# Nanobody edits against a bacterial DUF1016 domain-containing protein

Target, a bacterial DUF1016 domain-containing protein (possibly one domain of it): MCQITVLIFEPVLQNDNLLVNVVLQSKLAQETLKAPYNFDFLTMREDYDERDLEDELTKHITQLLLELSKGFSFCGRQVELVVSGTSYRIDMLFYHIRLKCYVVVELKTHAFQPEYVGKLNFYVTAVDKLLKQEEDNPAIGLLICKTKDETKVEWAFNGINKPLGVAAYEINSPPL

Starting nanobody, numbered sequentially along the chain: EVQLVESGGGLVQAGGSLRLSCVASGITSSSNFMAWYRQPPGNERDWVATIRGKTILYADSVKGRFTVSRDNAKNTLYLQMNSLEPEDTATYYCWDFDDDIWGQGTLVTVSS

The predicted pose of the binder on its target:
């Protein structure tokens, strides 16, 4: 009696590939988060605001890119997105070559607050709808705050499926 | 090794137009992610525009007046500058983010 066993490998479903990519995206996004970011290459007055910080970071774009880690590429600042006739502006927009996605960066010169997450989530969605190209993975959001509380961040992200992150920054250089 | 060469700068009166070119040369498959920057006399470099694939982003100060385009057959990035103002006076640079290189710059002077 001769029996032939046929091994048939099911092709990997496209949905399974998307899930794997989302998981890898979230891990790599978490690995790109740094706490705190070192902005010592800036010289700032003591009472700087968010626009001052954005301006100085953009003037020192090469140093900022080095601090953000390998793979970040600067796409623009104050990037306008129009949603249902309303104009919104992203502080800074990057593309991450390894993650193959846009990175929305929002700056706050104060401590993290949970309500910042809603704005970041909206901007990430807007980038996915308006800028993302067919070959791109979903955008990630990065909120850079003066300080953060790990518990408040964790609770604010509870139930959110998008790859969002919060990091702190430091400026230890003498003020102007 | 990729090299970028800007050209097309010059002296122009306010309200005039110029078209800048940035020619990429060397061994490269595609310059998909590029930008224009400018450095006004005595100031830091300012971002002007970014092109990545089909996406083009402009700084507020130039939106509506400047247009970026690309000719892939010639490996050339263009910046069409219309309605020029004296504040547009600067050395203009192109940047290729994949290779992390700048061109040499081309000077634009806008007289009143």
């Amino acid at each position: 009696m001769c029996q032939i066993t046929v091994l048939i490998f099911e092709p990997v479903l496209q949905n399974d590939n998307l899930l794997v990519n989302v998981v890898l995206q979230s891990k790599l996004a978490q690995e790109t988060l740094k706490a705190p970011y070192n902005f010592d290459f800036l010289t700032m007055r003591e009472d700087y605001d968010e626009r001052d910080l954005e301006d100085e970071l953009t003037k020192h774009i090469t140093q900022l890119l080095l601090e953000l880690s390998k793979g970040f590429s600067f796409c623009g600042r104050q990037v306008e997105l129009v949603v249902s006739g309303t104009s919104y502006r992203i502080d800074m927009l990057f593309y991450h070559i390894r993650l193959k996605c846009y990175v929305v960066v929002e700056l706050k010169t104060h401590a993290f607050q949970p309500e910042y997450v809603g704005k970041l989530n909206f901007y990430v969605t807007a980038v996915d709808k308006l800028l993302k190209q067919e070959e791109d993975n979903p955008a990630i959001g990065l909120l850079i705050c003066k300080t953060k509380d790990e518990t408040k961040v964790e609770w604010a992200f509870n139930g959110i499926n998008k790859p969002l992150g919060v990091a702190a920054y430091e400026i230890n250089s003498p003020p102007l | 090794e990729v090299q970028l060469v800007e050209s097309g700068g010059g002296l122009v009166q306010a309200g005039g137009s110029l078209r800048l070119s940035c020619v990429a040369s060397g061994i490269t498959s595609s310059s998909n992610f590029m930008a224009w920057y400018r450095q006004p006399p005595g100031n830091e470099r300012d971002w002007v525009a970014t092109i990545r694939g089909k996406t083009i982003l402009y700084a507020d100060s130039v939106k509506g007046r400047f247009t970026v385009s690309r000719d892939n057959a010639k490996n050339t990035l263009y910046l069409q500058m219309n309605s020029l103002e004296p504040e547009d006076t600067a050395t203009y640079y192109c940047w290729d983010f994949d290779d992390d290189i700048w061109g040499q710059g081309t000077l634009v002077t806008v007289s009143s």

All structures and binding outcomes here were predicted by computation, and none was measured.

## Trial 1: Thr50Tyr

Thr50Tyr, in CDR2, was predicted to impair binding relative to the starting nanobody, which remained the working design. Thr50 had rested against target Cys75 and hydrogen-bonded to its backbone. Tyrosine gave up both contacts and bonded to target Tyr102 instead, apparently a poor exchange for a hydroxyl held close to the target's strand.

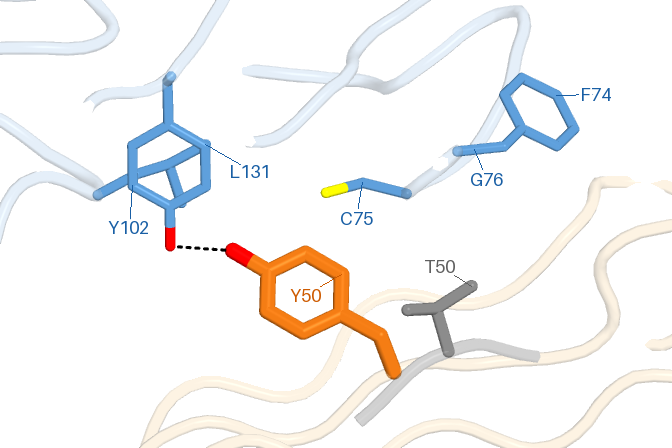
Thr50Tyr, with the old side chain in gray, the new one in orange, and target residues including Cys75 and Tyr102 in blue. Dashes in these pictures mark polar contacts in a single prediction; the discussion ignores those that don't recur across predictions.

## Trial 2: Gly53Ile

Gly53Ile, also in CDR2, left predicted binding about the same and was not kept. Glycine had made no consistent contact, whereas isoleucine reached target Gln133. Laying a hydrocarbon side chain against this polar loop residue seemed to offer little.

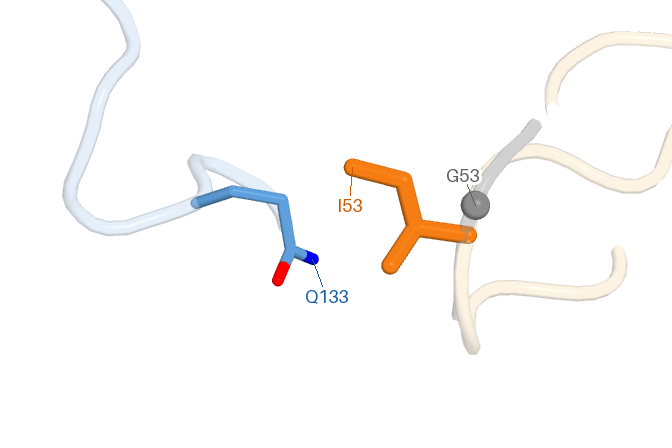
Gly53Ile beside target Gln133.

## Trial 3: Asn32Tyr

The CDR1 edit Asn32Tyr came out ahead in the prediction and entered the working design. Asparagine had no regular partner on the target, but tyrosine formed a hydrogen bond with target Glu135. The longer side chain probably helped by bringing a donor within reach of that loop's carboxylate.

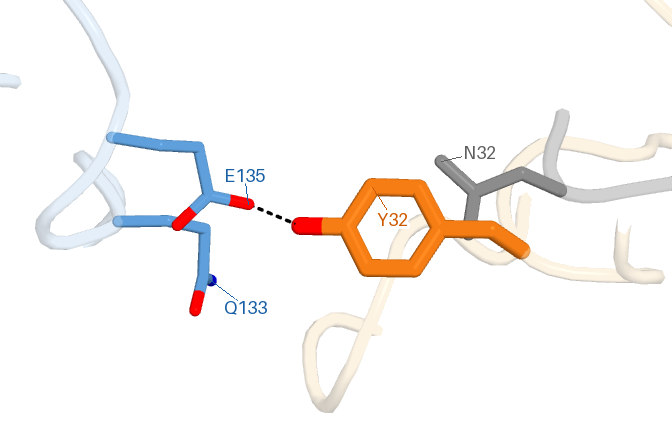
Asn32Tyr with target Gln133 and Glu135.

## Trial 4: Phe33Tyr

Phe33Tyr, in CDR1, was predicted to impair binding severely, so phenylalanine stayed. Its ring had lain against target Ser73, Cys75 and Tyr95. With tyrosine, the nanobody could not be placed reliably, leaving no new contacts to interpret. Since the edit added only a hydroxyl, the site may have lacked either the room or a suitable partner for a polar group.

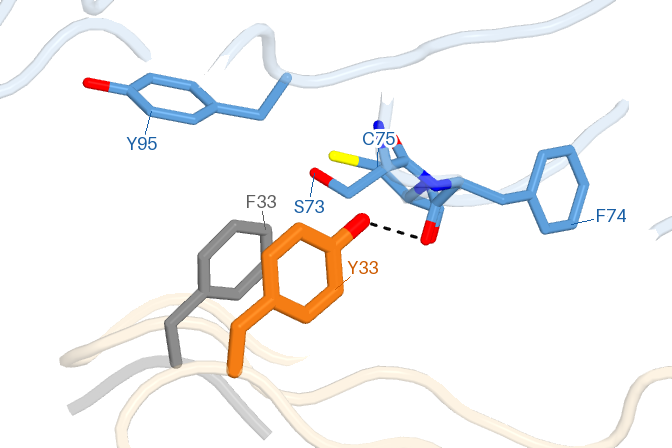
Phe33Tyr with target Ser73, Phe74, Cys75 and Tyr95.

## Trial 5: Leu57Gln

With Leu57Gln in CDR2, the nanobody fell far behind the working design in the prediction. Leucine had covered target Cys75 and Val79, and the glutamine variant yielded no trustworthy complex. An amide is costly to strip of water and probably suited this hydrophobic patch poorly. Leucine was retained.

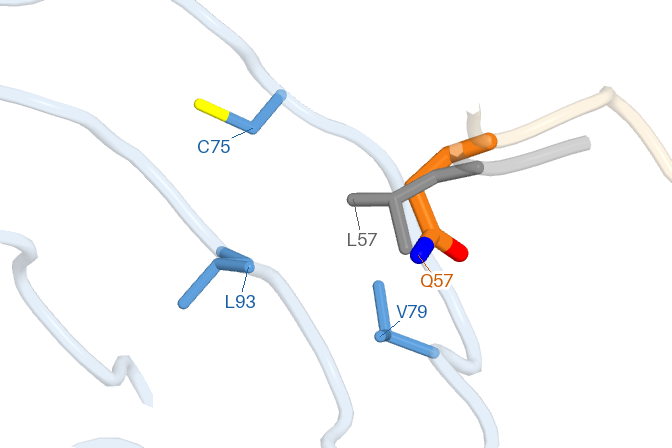
Leu57Gln near target Cys75, Val79 and Leu93.

## Trial 6: Thr50Ile

Thr50Ile was predicted to impair binding greatly and was dropped. No dependable binding arrangement emerged. Isoleucine is branched like threonine, but is larger and lacks the hydroxyl that bonded to the backbone of target Cys75. Together with the tyrosine result, this suggested that the hydrogen bond mattered. Size alone was an unlikely explanation, as the bulkier tyrosine had done less harm.

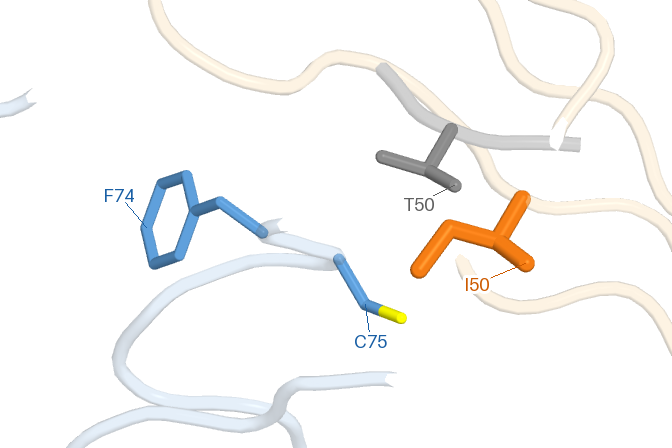
Thr50Ile beside target Phe74 and Cys75.

## Trial 7: Thr55Tyr

Thr55Tyr, in CDR2, came out behind in the prediction and was not adopted. Threonine's hydrogen bond to target Gln133 gave way to one with the backbone of target Leu130, and the ring leaned on target Leu130 and Leu131.

Contacts shifted elsewhere too. Binder Tyr37 gained a bond to the backbone of target Phe74, for example, while binder Phe33, Arg52 and Leu57 each lost an interaction. The larger residue may have won its new contacts at the expense of the central fit.

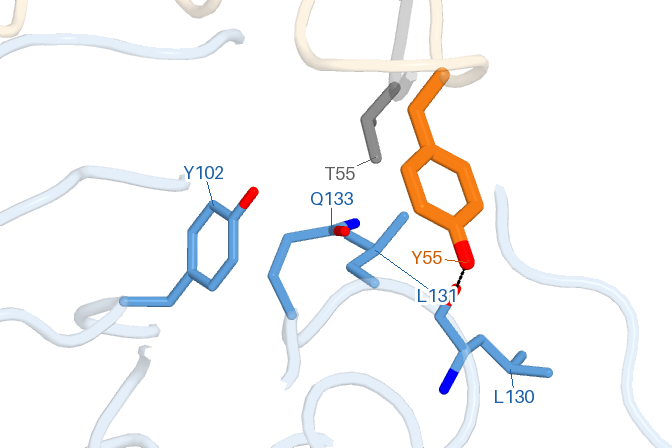
Thr55Tyr with target Tyr102, Leu130, Leu131 and Gln133.

## Trial 8: Ile56Thr

The CDR2 edit Ile56Thr was predicted to impair binding, and the working design kept isoleucine. Neither residue touched the target consistently, so direct contacts did not explain the result. Binder Tyr32 lost its hydrogen bond to target Glu135, which might have reflected an indirect change in how the loops sat.

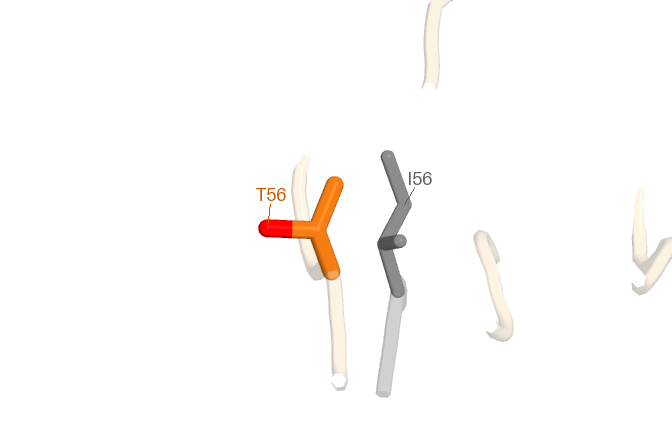
Ile56Thr, with no target residue near enough to be drawn.

## Trial 9: Arg52Ile

Arg52Ile, in CDR2, came out far behind in the prediction and was discarded. Arginine had lain against target Tyr95, hydrogen-bonded to target Tyr95 and Tyr102, and formed a salt bridge with target Asp136. The isoleucine variant had no reliable position on the target. A short, uncharged side chain presumably could not replace the reach, donors and positive charge that served this aromatic and acidic patch.

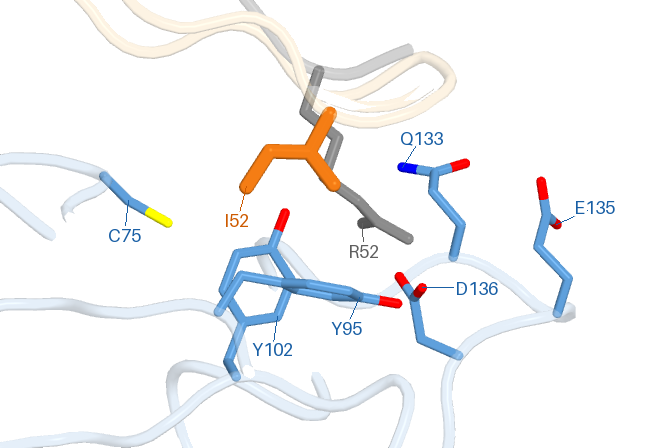
Arg52Ile among target residues including Tyr95, Tyr102, Glu135 and Asp136.

## Trial 10: Thr55Gln

The prediction put Thr55Gln behind the working design, so threonine stayed. Like tyrosine, glutamine traded the hydrogen bond with target Gln133 for one to the backbone of target Leu130, and it touched target Leu131. Two quite different longer residues had now made the same trade, suggesting that a short polar side chain fitted better here.

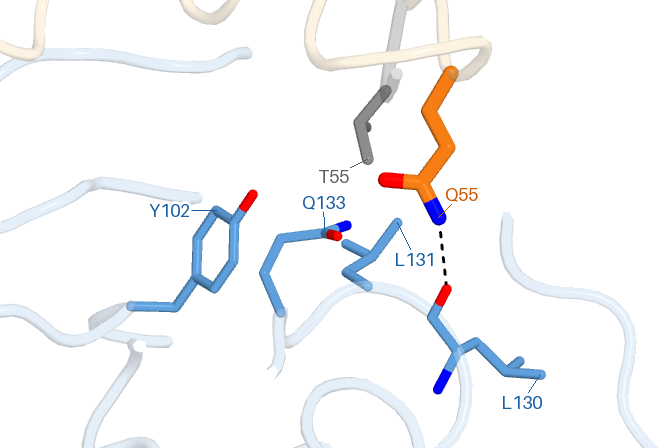
Thr55Gln with target Tyr102, Leu130, Leu131 and Gln133.

## Trial 11: Asp98Tyr

Asp98Tyr, in CDR3, was predicted to improve binding and joined Asn32Tyr in the working design. Aspartate had made no lasting contact, while tyrosine settled against target Ile97. An aromatic ring was probably a better neighbor than a carboxylate for that hydrophobic loop residue.

Binder Arg52 also gained contact with target Gln133, and binder Phe97 with target Cys75. Binder Phe33 no longer touched target Ser73, and the hydrogen bonds from binder Tyr32 and Thr55 disappeared, so those bonds appeared dispensable in this setting.

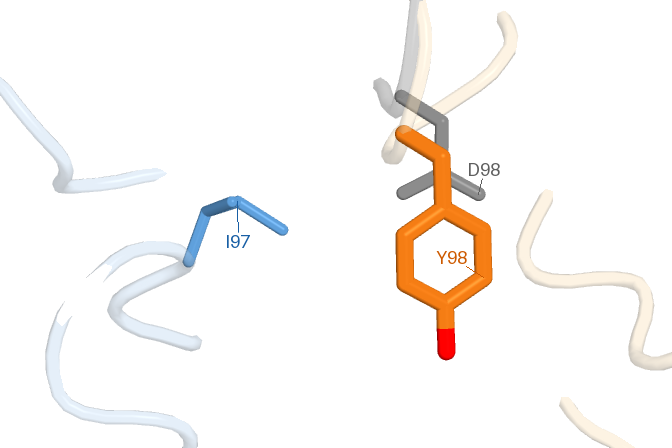
Asp98Tyr beside target Ile97.

## Trial 12: Phe33His

Phe33His was predicted to impair binding sharply and was not kept. Histidine hydrogen-bonded to target Ser73 but lost phenylalanine's packing against target Cys75 and Tyr95. Binder Trp47 also lost its bond to the backbone of target Cys75, and binder Arg52 its bond to target Tyr102. The bonds from binder Tyr32 and Thr55 returned without making up the difference. As with tyrosine, a more polar ring seemed ill suited to this site.

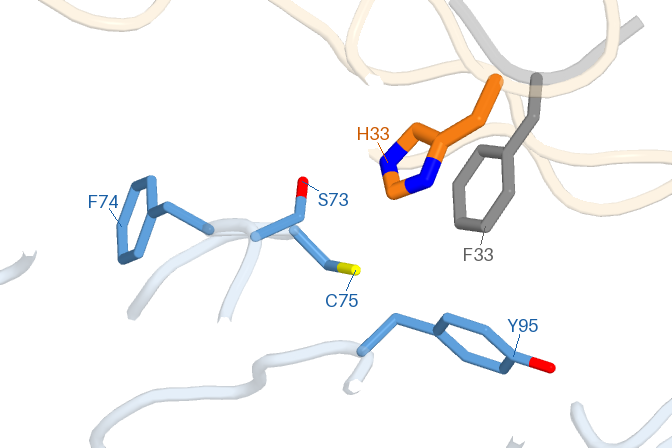
Phe33His with target Ser73, Phe74, Cys75 and Tyr95.

## Trial 13: Asp100Gln

Asp100Gln, in CDR3, came out ahead in the prediction and was carried forward. Where aspartate had no stable contact, the longer, neutral glutamine formed a hydrogen bond with target Ser73. Binder Phe97 also reached target Tyr95. These gains apparently outweighed the losses, which included a salt bridge from binder Lys63 to target Glu80 and a hydrogen bond from binder Arg52 to target Tyr95.

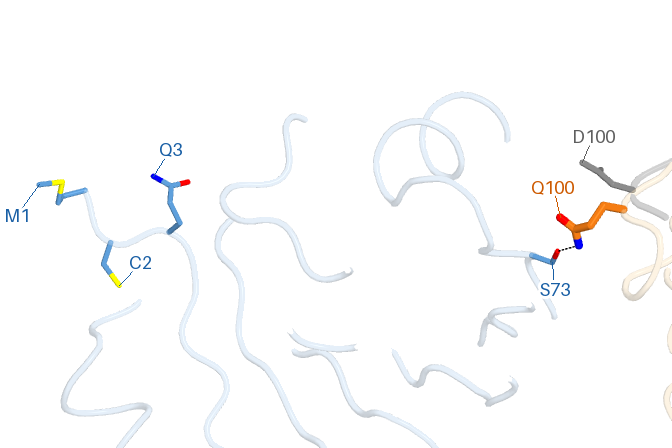
Asp100Gln with target Met1, Cys2, Gln3 and Ser73.

## Trial 14: Thr50Gly

Thr50Gly left the nanobody far behind the working design in the prediction, and threonine was retained. Glycine kept neither the hydrogen bond nor the packing with target Cys75, and binder Phe33, Trp47 and Phe97 each lost some packing as well. Contacts gained by framework residues did not compensate. Every replacement tried for Thr50 had fared worse, consistent with a need for its compact shape and well-placed hydroxyl.

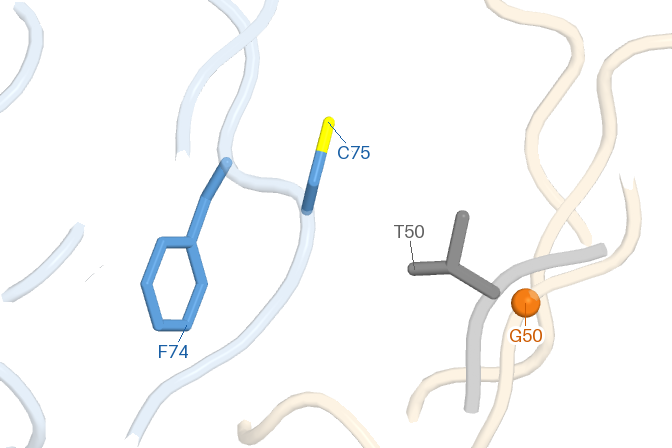
Thr50Gly beside target Phe74 and Cys75.

## Trial 15: Leu57Ile

Predicted binding was essentially unchanged by Leu57Ile, and the working design kept leucine. Both isomers touched target Val79. Set beside the glutamine result, this suggested that hydrophobic character mattered more here than where the side chain branched.

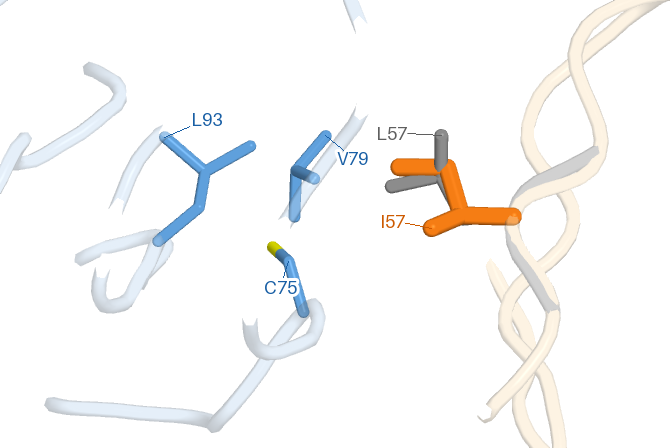
Leu57Ile near target Cys75, Val79 and Leu93.

## Trial 16: Phe33Pro

Phe33Pro was predicted to impair binding and was set aside. Proline kept contact with target Cys75 and Tyr95 and added target Ser73, while binder Tyr32, Glu44 and Leu57 gained contacts too. The contacts therefore did not account for the decline. Proline's nonpolar ring may have been tolerated better than the polar replacements, yet offered less surface than phenylalanine or constrained CDR1.

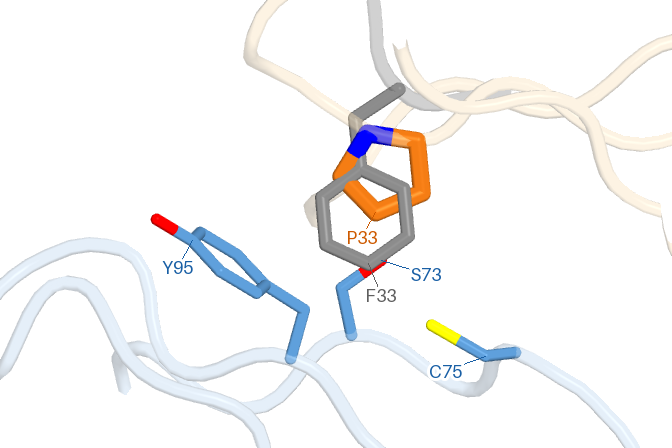
Phe33Pro with target Ser73, Cys75 and Tyr95, the old binder superimposed on the new pose.

## Asn32Tyr/Asp98Tyr/Asp100Gln

The best design overall carried Asn32Tyr/Asp98Tyr/Asp100Gln. It came out far ahead of the starting nanobody in the prediction, with a confidently modelled interface.

Its sequence: EVQLVESGGGLVQAGGSLRLSCVASGITSSSYFMAWYRQPPGNERDWVATIRGKTILYADSVKGRFTVSRDNAKNTLYLQMNSLEPEDTATYYCWDFYDQIWGQGTLVTVSS

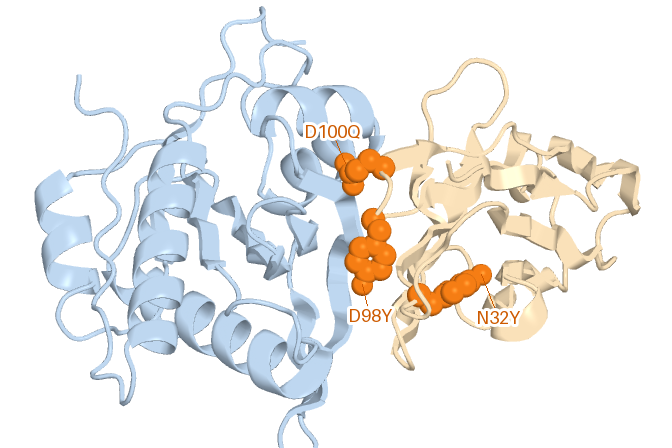
The whole final complex, with the target in pale blue, the binder in pale orange and the side chains changed by Asn32Tyr/Asp98Tyr/Asp100Gln as orange spheres.

## What this target wants from a binder

The predictions favored a largely nonpolar cover over the target's strand residues Ser73 to Val79 and Tyr95, supplied by binder Phe33, Trp47, Leu57 and Phe97. Position 33 did best with phenylalanine, and position 57 accepted leucine or isoleucine. Trp47 and Phe97 were never edited, so their importance was inferred from contacts alone.

Two polar anchors were also favored: the small hydroxyl side chain of binder Thr50 at the backbone of target Cys75, and the long, positive Arg52 beside target Tyr102, Glu135 and Asp136.

The predicted gains all came from binder positions that had lacked steady contact: tyrosine at 32, tyrosine at 98 against target Ile97, and glutamine at 100 bonded to target Ser73. Tyr32's hydrogen bond did not persist, leaving its final contribution uncertain.

The predictions disfavored polar rings or proline at binder position 33, an amide at 57, longer residues at 55, threonine at 56, and the loss of either anchor. New contacts tended to help when the central residues were left in place, and did not make up for replacing them.